Side-chain replacements in a nanobody against a cotton X8 domain

The surface that this nanobody covers on its target, an X8 domain-containing protein from Gossypium, centers on the end of a helix and the loop that follows it. Around these lie a glycine-containing turn, a lysine-bearing segment and the C-terminal tail. All structures and binding outcomes here come from computation, not measurement.

Target: MKPGQPLPKPVQPMPSPPADNAKKFCVPKPEATDAQLQNNLDYACGQGIDCRPIQAGGVCVEPATVRSRAAFAMNSYFKSKLGVDSACDFGGTGQLTTVDPSYGNCRYV

Starting nanobody: QVQLVESGGGLVQAGGSLRLSCAASGRTDSIYAMGWFRQAPGKERESVAAIIWSNGIAHYADSVKGRFTISRDNSKNTVYLQMNSLKPEDTAVYYCAAVTLTRFGGDPDGAYWGQGTQVTVSS

In silico complex, binder last:
Amino acid sequence: MKPGQPLPKPVQPMPSPPADNAKKFCVPKPEATDAQLQNNLDYACGQGIDCRPIQAGGVCVEPATVRSRAAFAMNSYFKSKLGVDSACDFGGTGQLTTVDPSYGNCRYV
Amino acid sequence: QVQLVESGGGLVQAGGSLRLSCAASGRTDSIYAMGWFRQAPGKERESVAAIIWSNGIAHYADSVKGRFTISRDNSKNTVYLQMNSLKPEDTAVYYCAAVTLTRFGGDPDGAYWGQGTQVTVSS
């Protein structure tokens, strides 16, 4: 907007919702090591997401592997950053998928 | 469905402040996180700030840390972006966004976006 001129009426097209409104999830790459995934898990859970589902008594605790727990935490973090693609990078160990990784009562956000 | 309506944009001189608001309506019980993106002409859209709805923990882009504050009012289903020490490079359309939980009804959840509000910072 320029000073000294009347503000234009908003006749511009509304910004479209992103075409990537399709549901995306963040999961580990197959080549990510358990050490990398433990780091991802610790980082994500330290960033304020709810990690109770992957703790004892939680619906996501099985299978009891670092990979499974990291996948849940990485995705929750990704969604806490509003699904921006860079939030799934995790030092090159994360990948985006449109396949819902939920299983049983363990539902990914 | 969730609908988001932004307000509070405008023209302000460098060093000034603005407060953006984004009110959510509809299936607001499904909100997991809300926040703000911005897009300047000719540039890619970038994240600015996000807040986890359940606990109020916030994240910020490095370019706005210390100058911008995101907050929420759960009773009004509203998120705010307090923008202080504004610079001309903060000029952009600011979009409110929300991410929802997966398991509400038969509808798939996803991200929802507002229409955007223009912020212009003059030097």

Residues are numbered sequentially along each chain, without an antibody numbering scheme. Each variant is made from, and compared with, the best design so far, called the reference.

1. Introduced into the starting design, A50I produces a large predicted loss in binding. The binder's A50, in CDR2, rests against target L82. With isoleucine there, no reliable complex is modelled. The likely reason is that L82 already fills the space, leaving no room for a branched side chain.

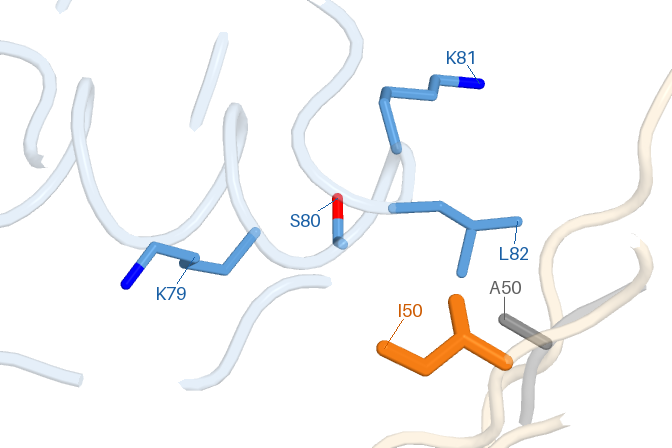
A50I near target K79, S80, K81 and L82, with the old side chain gray, the new one orange and target residues blue. Each close-up shows one of several predicted models, with close polar atoms joined by dashes; the text goes by what most predictions agree on, which may be fewer bonds.

2. With A111R, predicted binding goes up. The CDR3 alanine offers only a backbone hydrogen bond to target N21. In its place, arginine forms a salt bridge with target D20 and a hydrogen bond to the backbone of target L82. Its reach and polar tip appear to outweigh the loss of packing between binder W113 and target P17. This variant becomes the reference.

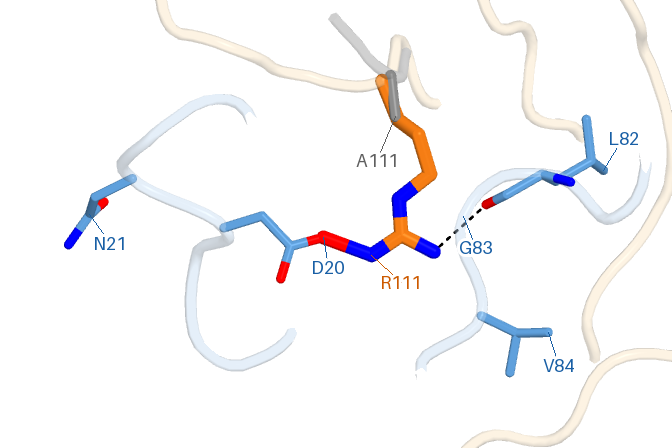
A111R with target D20, N21, L82 and G83.

3. For the A33V variant, we would expect weaker binding than the reference's. In CDR1, alanine lies against target S80, and valine touches target L82 as well. However, the pose shifts: binder R111 loses its salt bridge with target D20, while binder D109 gains one with target K24. The added bulk seems to displace the binder more than it improves the fit.

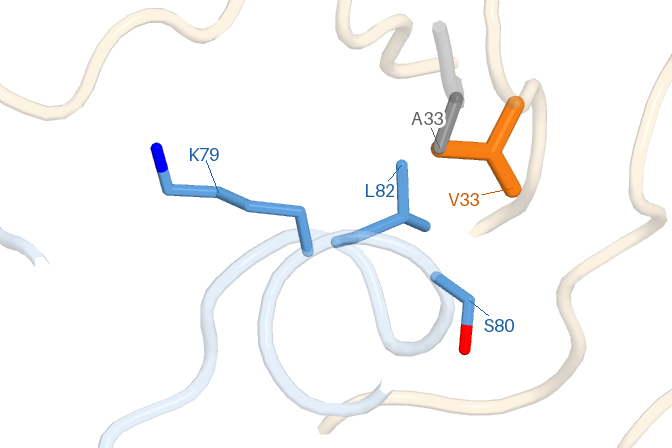
A33V with target K79, S80 and L82.

4. Y32M is flagged for a large predicted loss of affinity. The CDR1 tyrosine hydrogen-bonds to the backbone of target S76 and packs against target K79, S80 and V109. Methionine touches S76, S80 and V109 but gives up the hydrogen bond and K79, and binder I57 loses contact with target G48. A flexible hydrophobic chain is apparently a poor substitute for a ring bearing a hydroxyl.

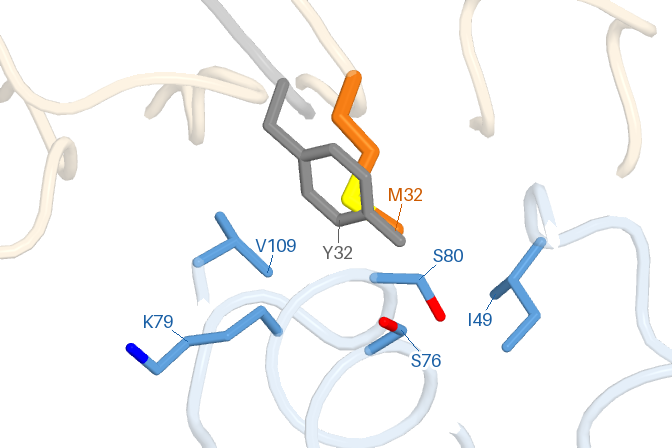
Y32M with target S76, K79, S80 and V109.

5. Between the reference and the R111K variant, neither is clearly the better predicted binder. Lysine keeps the hydrogen bond to the backbone of target L82 but drops the salt bridge with target D20. The bridge may therefore be dispensable, although new contacts from binder Y95 to target P15 and P17 could be compensating. Arginine stays.

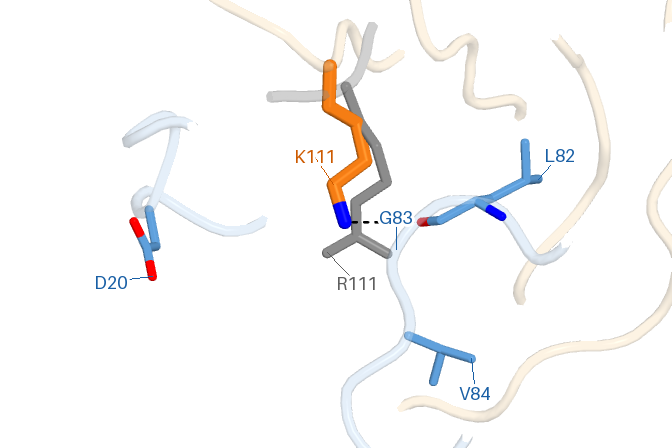
R111K with target D20, L82, G83 and V84.

6. For R103E, predicted binding is steady. This CDR3 arginine only grazes target R107, and glutamate makes no lasting target contact. Reversing a charge near a basic residue might seem useful, but the side chain is probably too loosely engaged to matter. The reference is unchanged.

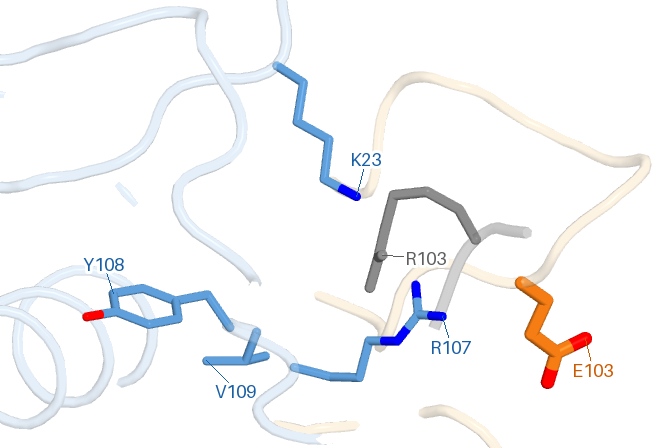
R103E with target K23, R107, Y108 and V109.

7. Placed in the reference, Y32I produces a large loss in computed binding. No dependable pose emerges to replace the one in which tyrosine contacts target S76, K79, S80 and V109. Isoleucine, like methionine, lacks both ring and hydroxyl, so hydrophobicity alone seems insufficient here. Neither variant shows which of those features matters more.

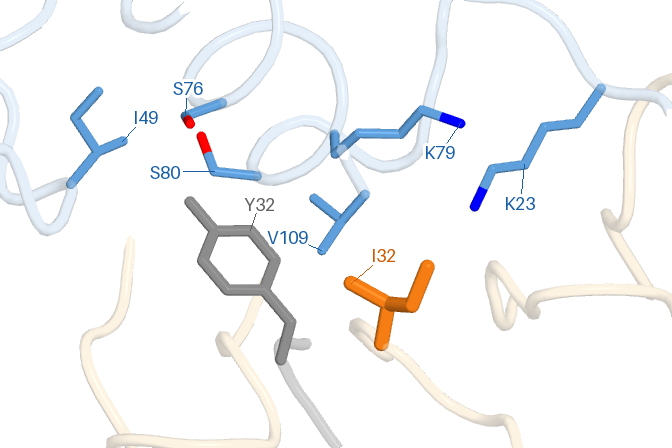
Y32I with target S76, K79, S80 and V109.

8. With N55Y, predicted binding goes down. The CDR2 asparagine hydrogen-bonds to the backbone of target G48. Tyrosine instead packs against target I49 and D50 and hydrogen-bonds to D50. Binder T102 also gains a backbone hydrogen bond to target K23, and binder R103 a salt bridge with target D100. These contacts do not explain the decline, though the lost bond to G48 may be especially valuable.

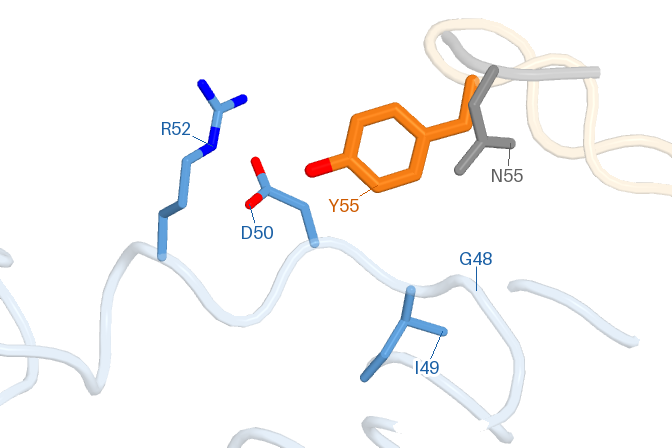
N55Y with target G48, I49 and D50.

9. We would expect the D109N variant to bind on par with the reference. The CDR3 aspartate brushes target D20, and asparagine just as lightly brushes target K23. With so little contact in this pose, removing the charge appears to make no difference. Aspartate is retained.

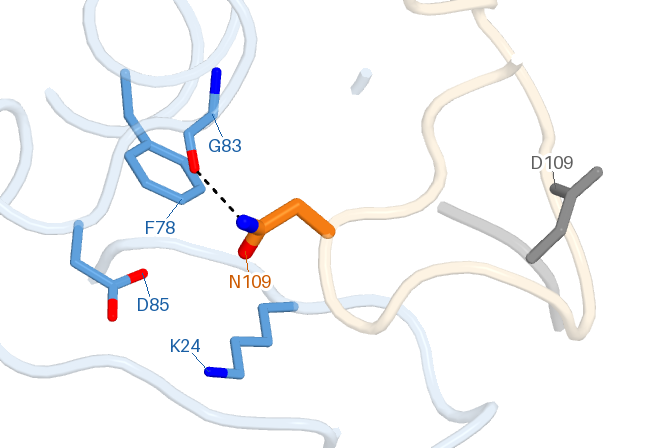
D109N, with the old binder laid onto the new pose, near target K24, F78, G83 and D85.

10. H59L is flagged for a large drop in modelled affinity. The CDR2 histidine hydrogen-bonds to the backbone of target Q47 and packs against target Q47 and K81. Leucine keeps only the K81 contact, and the pose moves. This suggests that the site needs a side chain able to pack and hydrogen-bond at once.

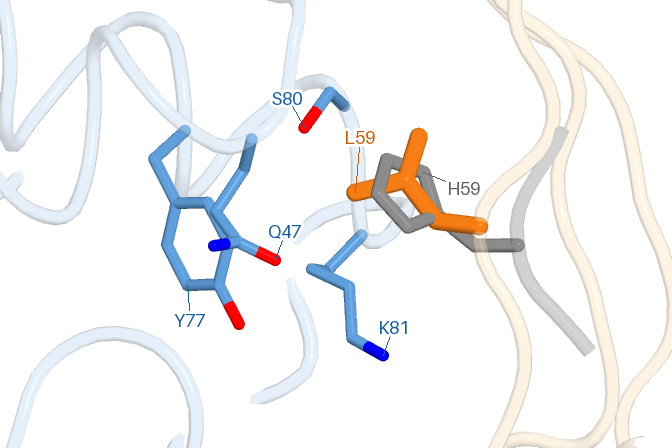
H59L with target Q47, S80 and K81.

11. Of the reference and the I57Y+V99I variant, the better predicted binder is the variant. In CDR2, tyrosine extends isoleucine's contact with target G48 to target Q47. In CDR3, isoleucine meets target K79 and L82 as valine did, with one more carbon. Binder H59 now packs against and hydrogen-bonds to target S80, and binder W113 regains target P17. Fuller packing is a plausible cause, but neither replacement can be credited separately. Both enter the reference.

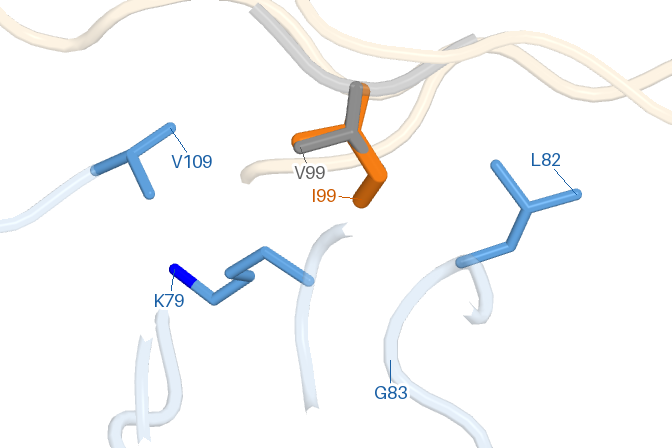
V99I with target K79, L82, G83 and V109.

12. For L101W, predicted binding is higher. In the reference, this CDR3 leucine scarcely reaches target V109, whereas tryptophan lies against target R107, Y108 and V109. The pose adjusts, adding a backbone hydrogen bond from binder T102 to target K23 and removing the contacts of binder R111 with target D20 and binder W113 with target P17. The broad indole ring probably covers tail surface that leucine leaves exposed. This variant becomes the reference.

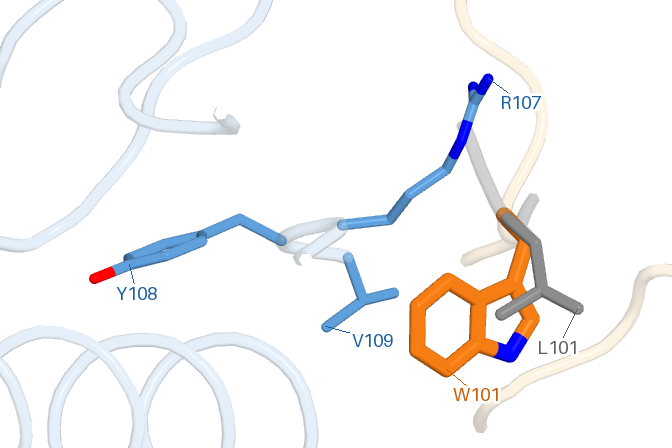
L101W with target R107, Y108 and V109.

13. Introduced together, D109E+R111V produce a large predicted loss in binding. By this stage, binder D109 packs against target K24 and forms a salt bridge with it, while binder R111 packs against target L82 and hydrogen-bonds to the backbone of L82 and G83. The variant yields no credible pose. Valine cannot supply arginine's side-chain hydrogen bonds, and glutamate may misplace the negative charge, but the two effects cannot be separated.

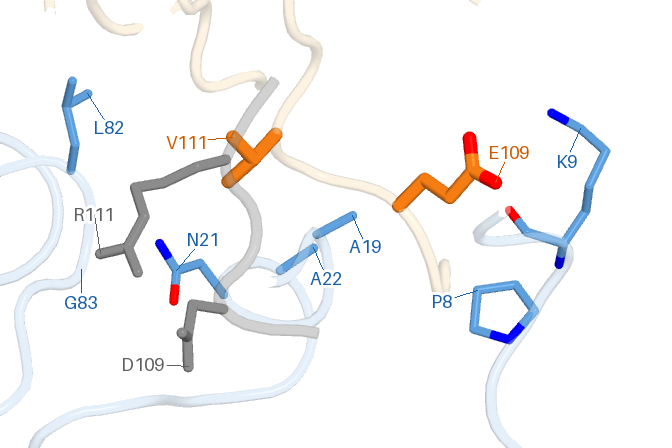
D109E+R111V with target A19, N21, A22, L82 and G83.

14. With G110I, computed binding falls. The CDR3 glycine makes only glancing contact with target K23, and isoleucine packs against target K23 and K79. The pose shifts, and binder T102 trades its backbone hydrogen bond to target K23 for one to target R107. Glycine may permit a loop shape that a branched residue disturbs, despite the added contact.

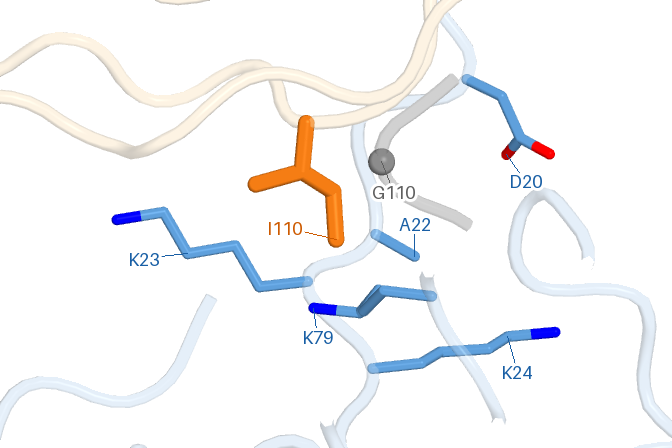
G110I, with the old binder laid onto the new pose, near target A22, K23, K24 and K79.

15. For the A33R+G106K variant, we would expect far weaker binding than the reference's. Binder A33 now touches target K79, S80 and L82 only lightly, and G106, in CDR3, has no persistent target contact. The variant cannot be placed reliably. Arginine could crowd the helix end and repel target K79, though lysine might also disrupt CDR3, so the cause remains unassigned.

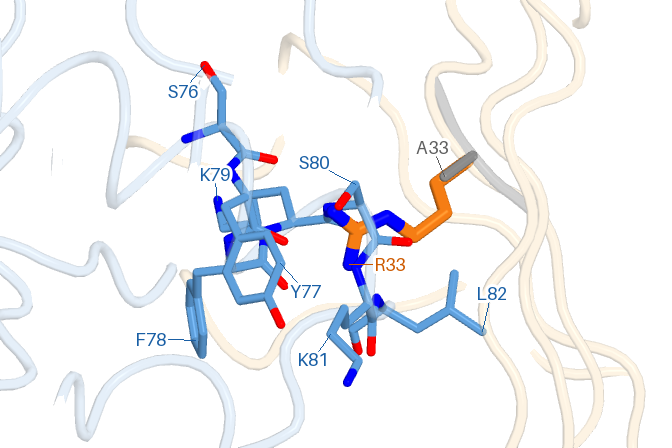
A33R, with the variant laid onto the earlier design's pose, near target K79, S80, K81 and L82.

16. A33Q is flagged for a large predicted loss of affinity. Glutamine replaces the alanine beside target K79, S80 and L82, and no convincing complex results. Because this replacement is single and uncharged, it points to size as the problem, consistent with the valine and arginine variants. Light contact need not mean spare room.

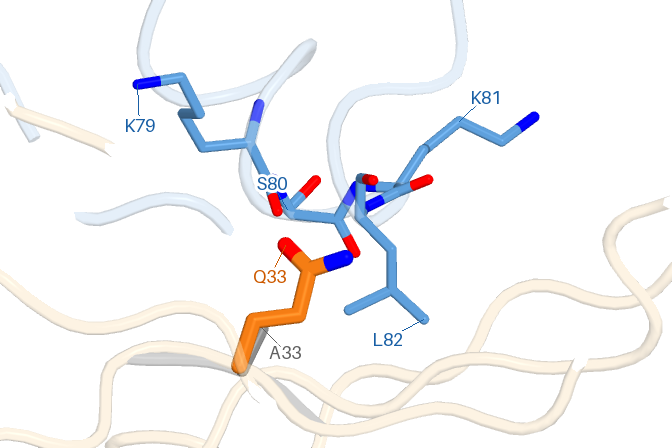
A33Q, with the variant laid onto the earlier design's pose, near target K79, S80, K81 and L82.

The best design overall is variant 12, which carries I57Y+V99I+L101W+A111R. It is predicted to bind far better than the starting nanobody, and its interface is modelled with confidence.

Final nanobody: QVQLVESGGGLVQAGGSLRLSCAASGRTDSIYAMGWFRQAPGKERESVAAIIWSNGYAHYADSVKGRFTISRDNSKNTVYLQMNSLKPEDTAVYYCAAITWTRFGGDPDGRYWGQGTQVTVSS

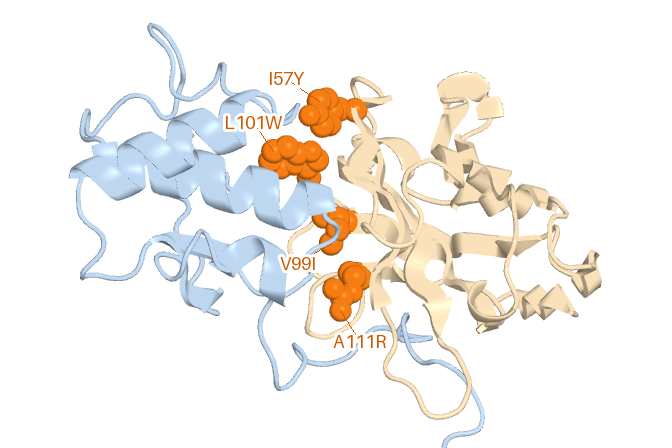
The final complex, with the target pale blue, the binder pale orange and side chains that differ from the start as orange spheres.

The predictions favor a binder that fits closely around target K79 to L82. Binder Y32 supplies a ring and a hydrogen bond to the backbone of target S76, while binder F37, A50 and I99 enclose target L82. Binder positions 33 and 50 are best left as alanine. In CDR2, the models favor hydrogen-bonding side chains, N55 toward target G48 and H59 toward target S80, with I52 and Y57 packing against the turn at target G48. The gain with Y57 is seen only alongside I99.

In CDR3, they favor a broad aromatic residue at 101 against target R107 to V109, and a long, basic hydrogen-bond donor at 111 reaching the backbone of target L82. Binder D109 pairs with target K24 in the final pose, although charge at binder 103 and 109 mattered little in an earlier one. The changes to avoid are added bulk at binder 33, 50, 55 or 110, and purely hydrophobic, non-aromatic replacements at 32 or 59.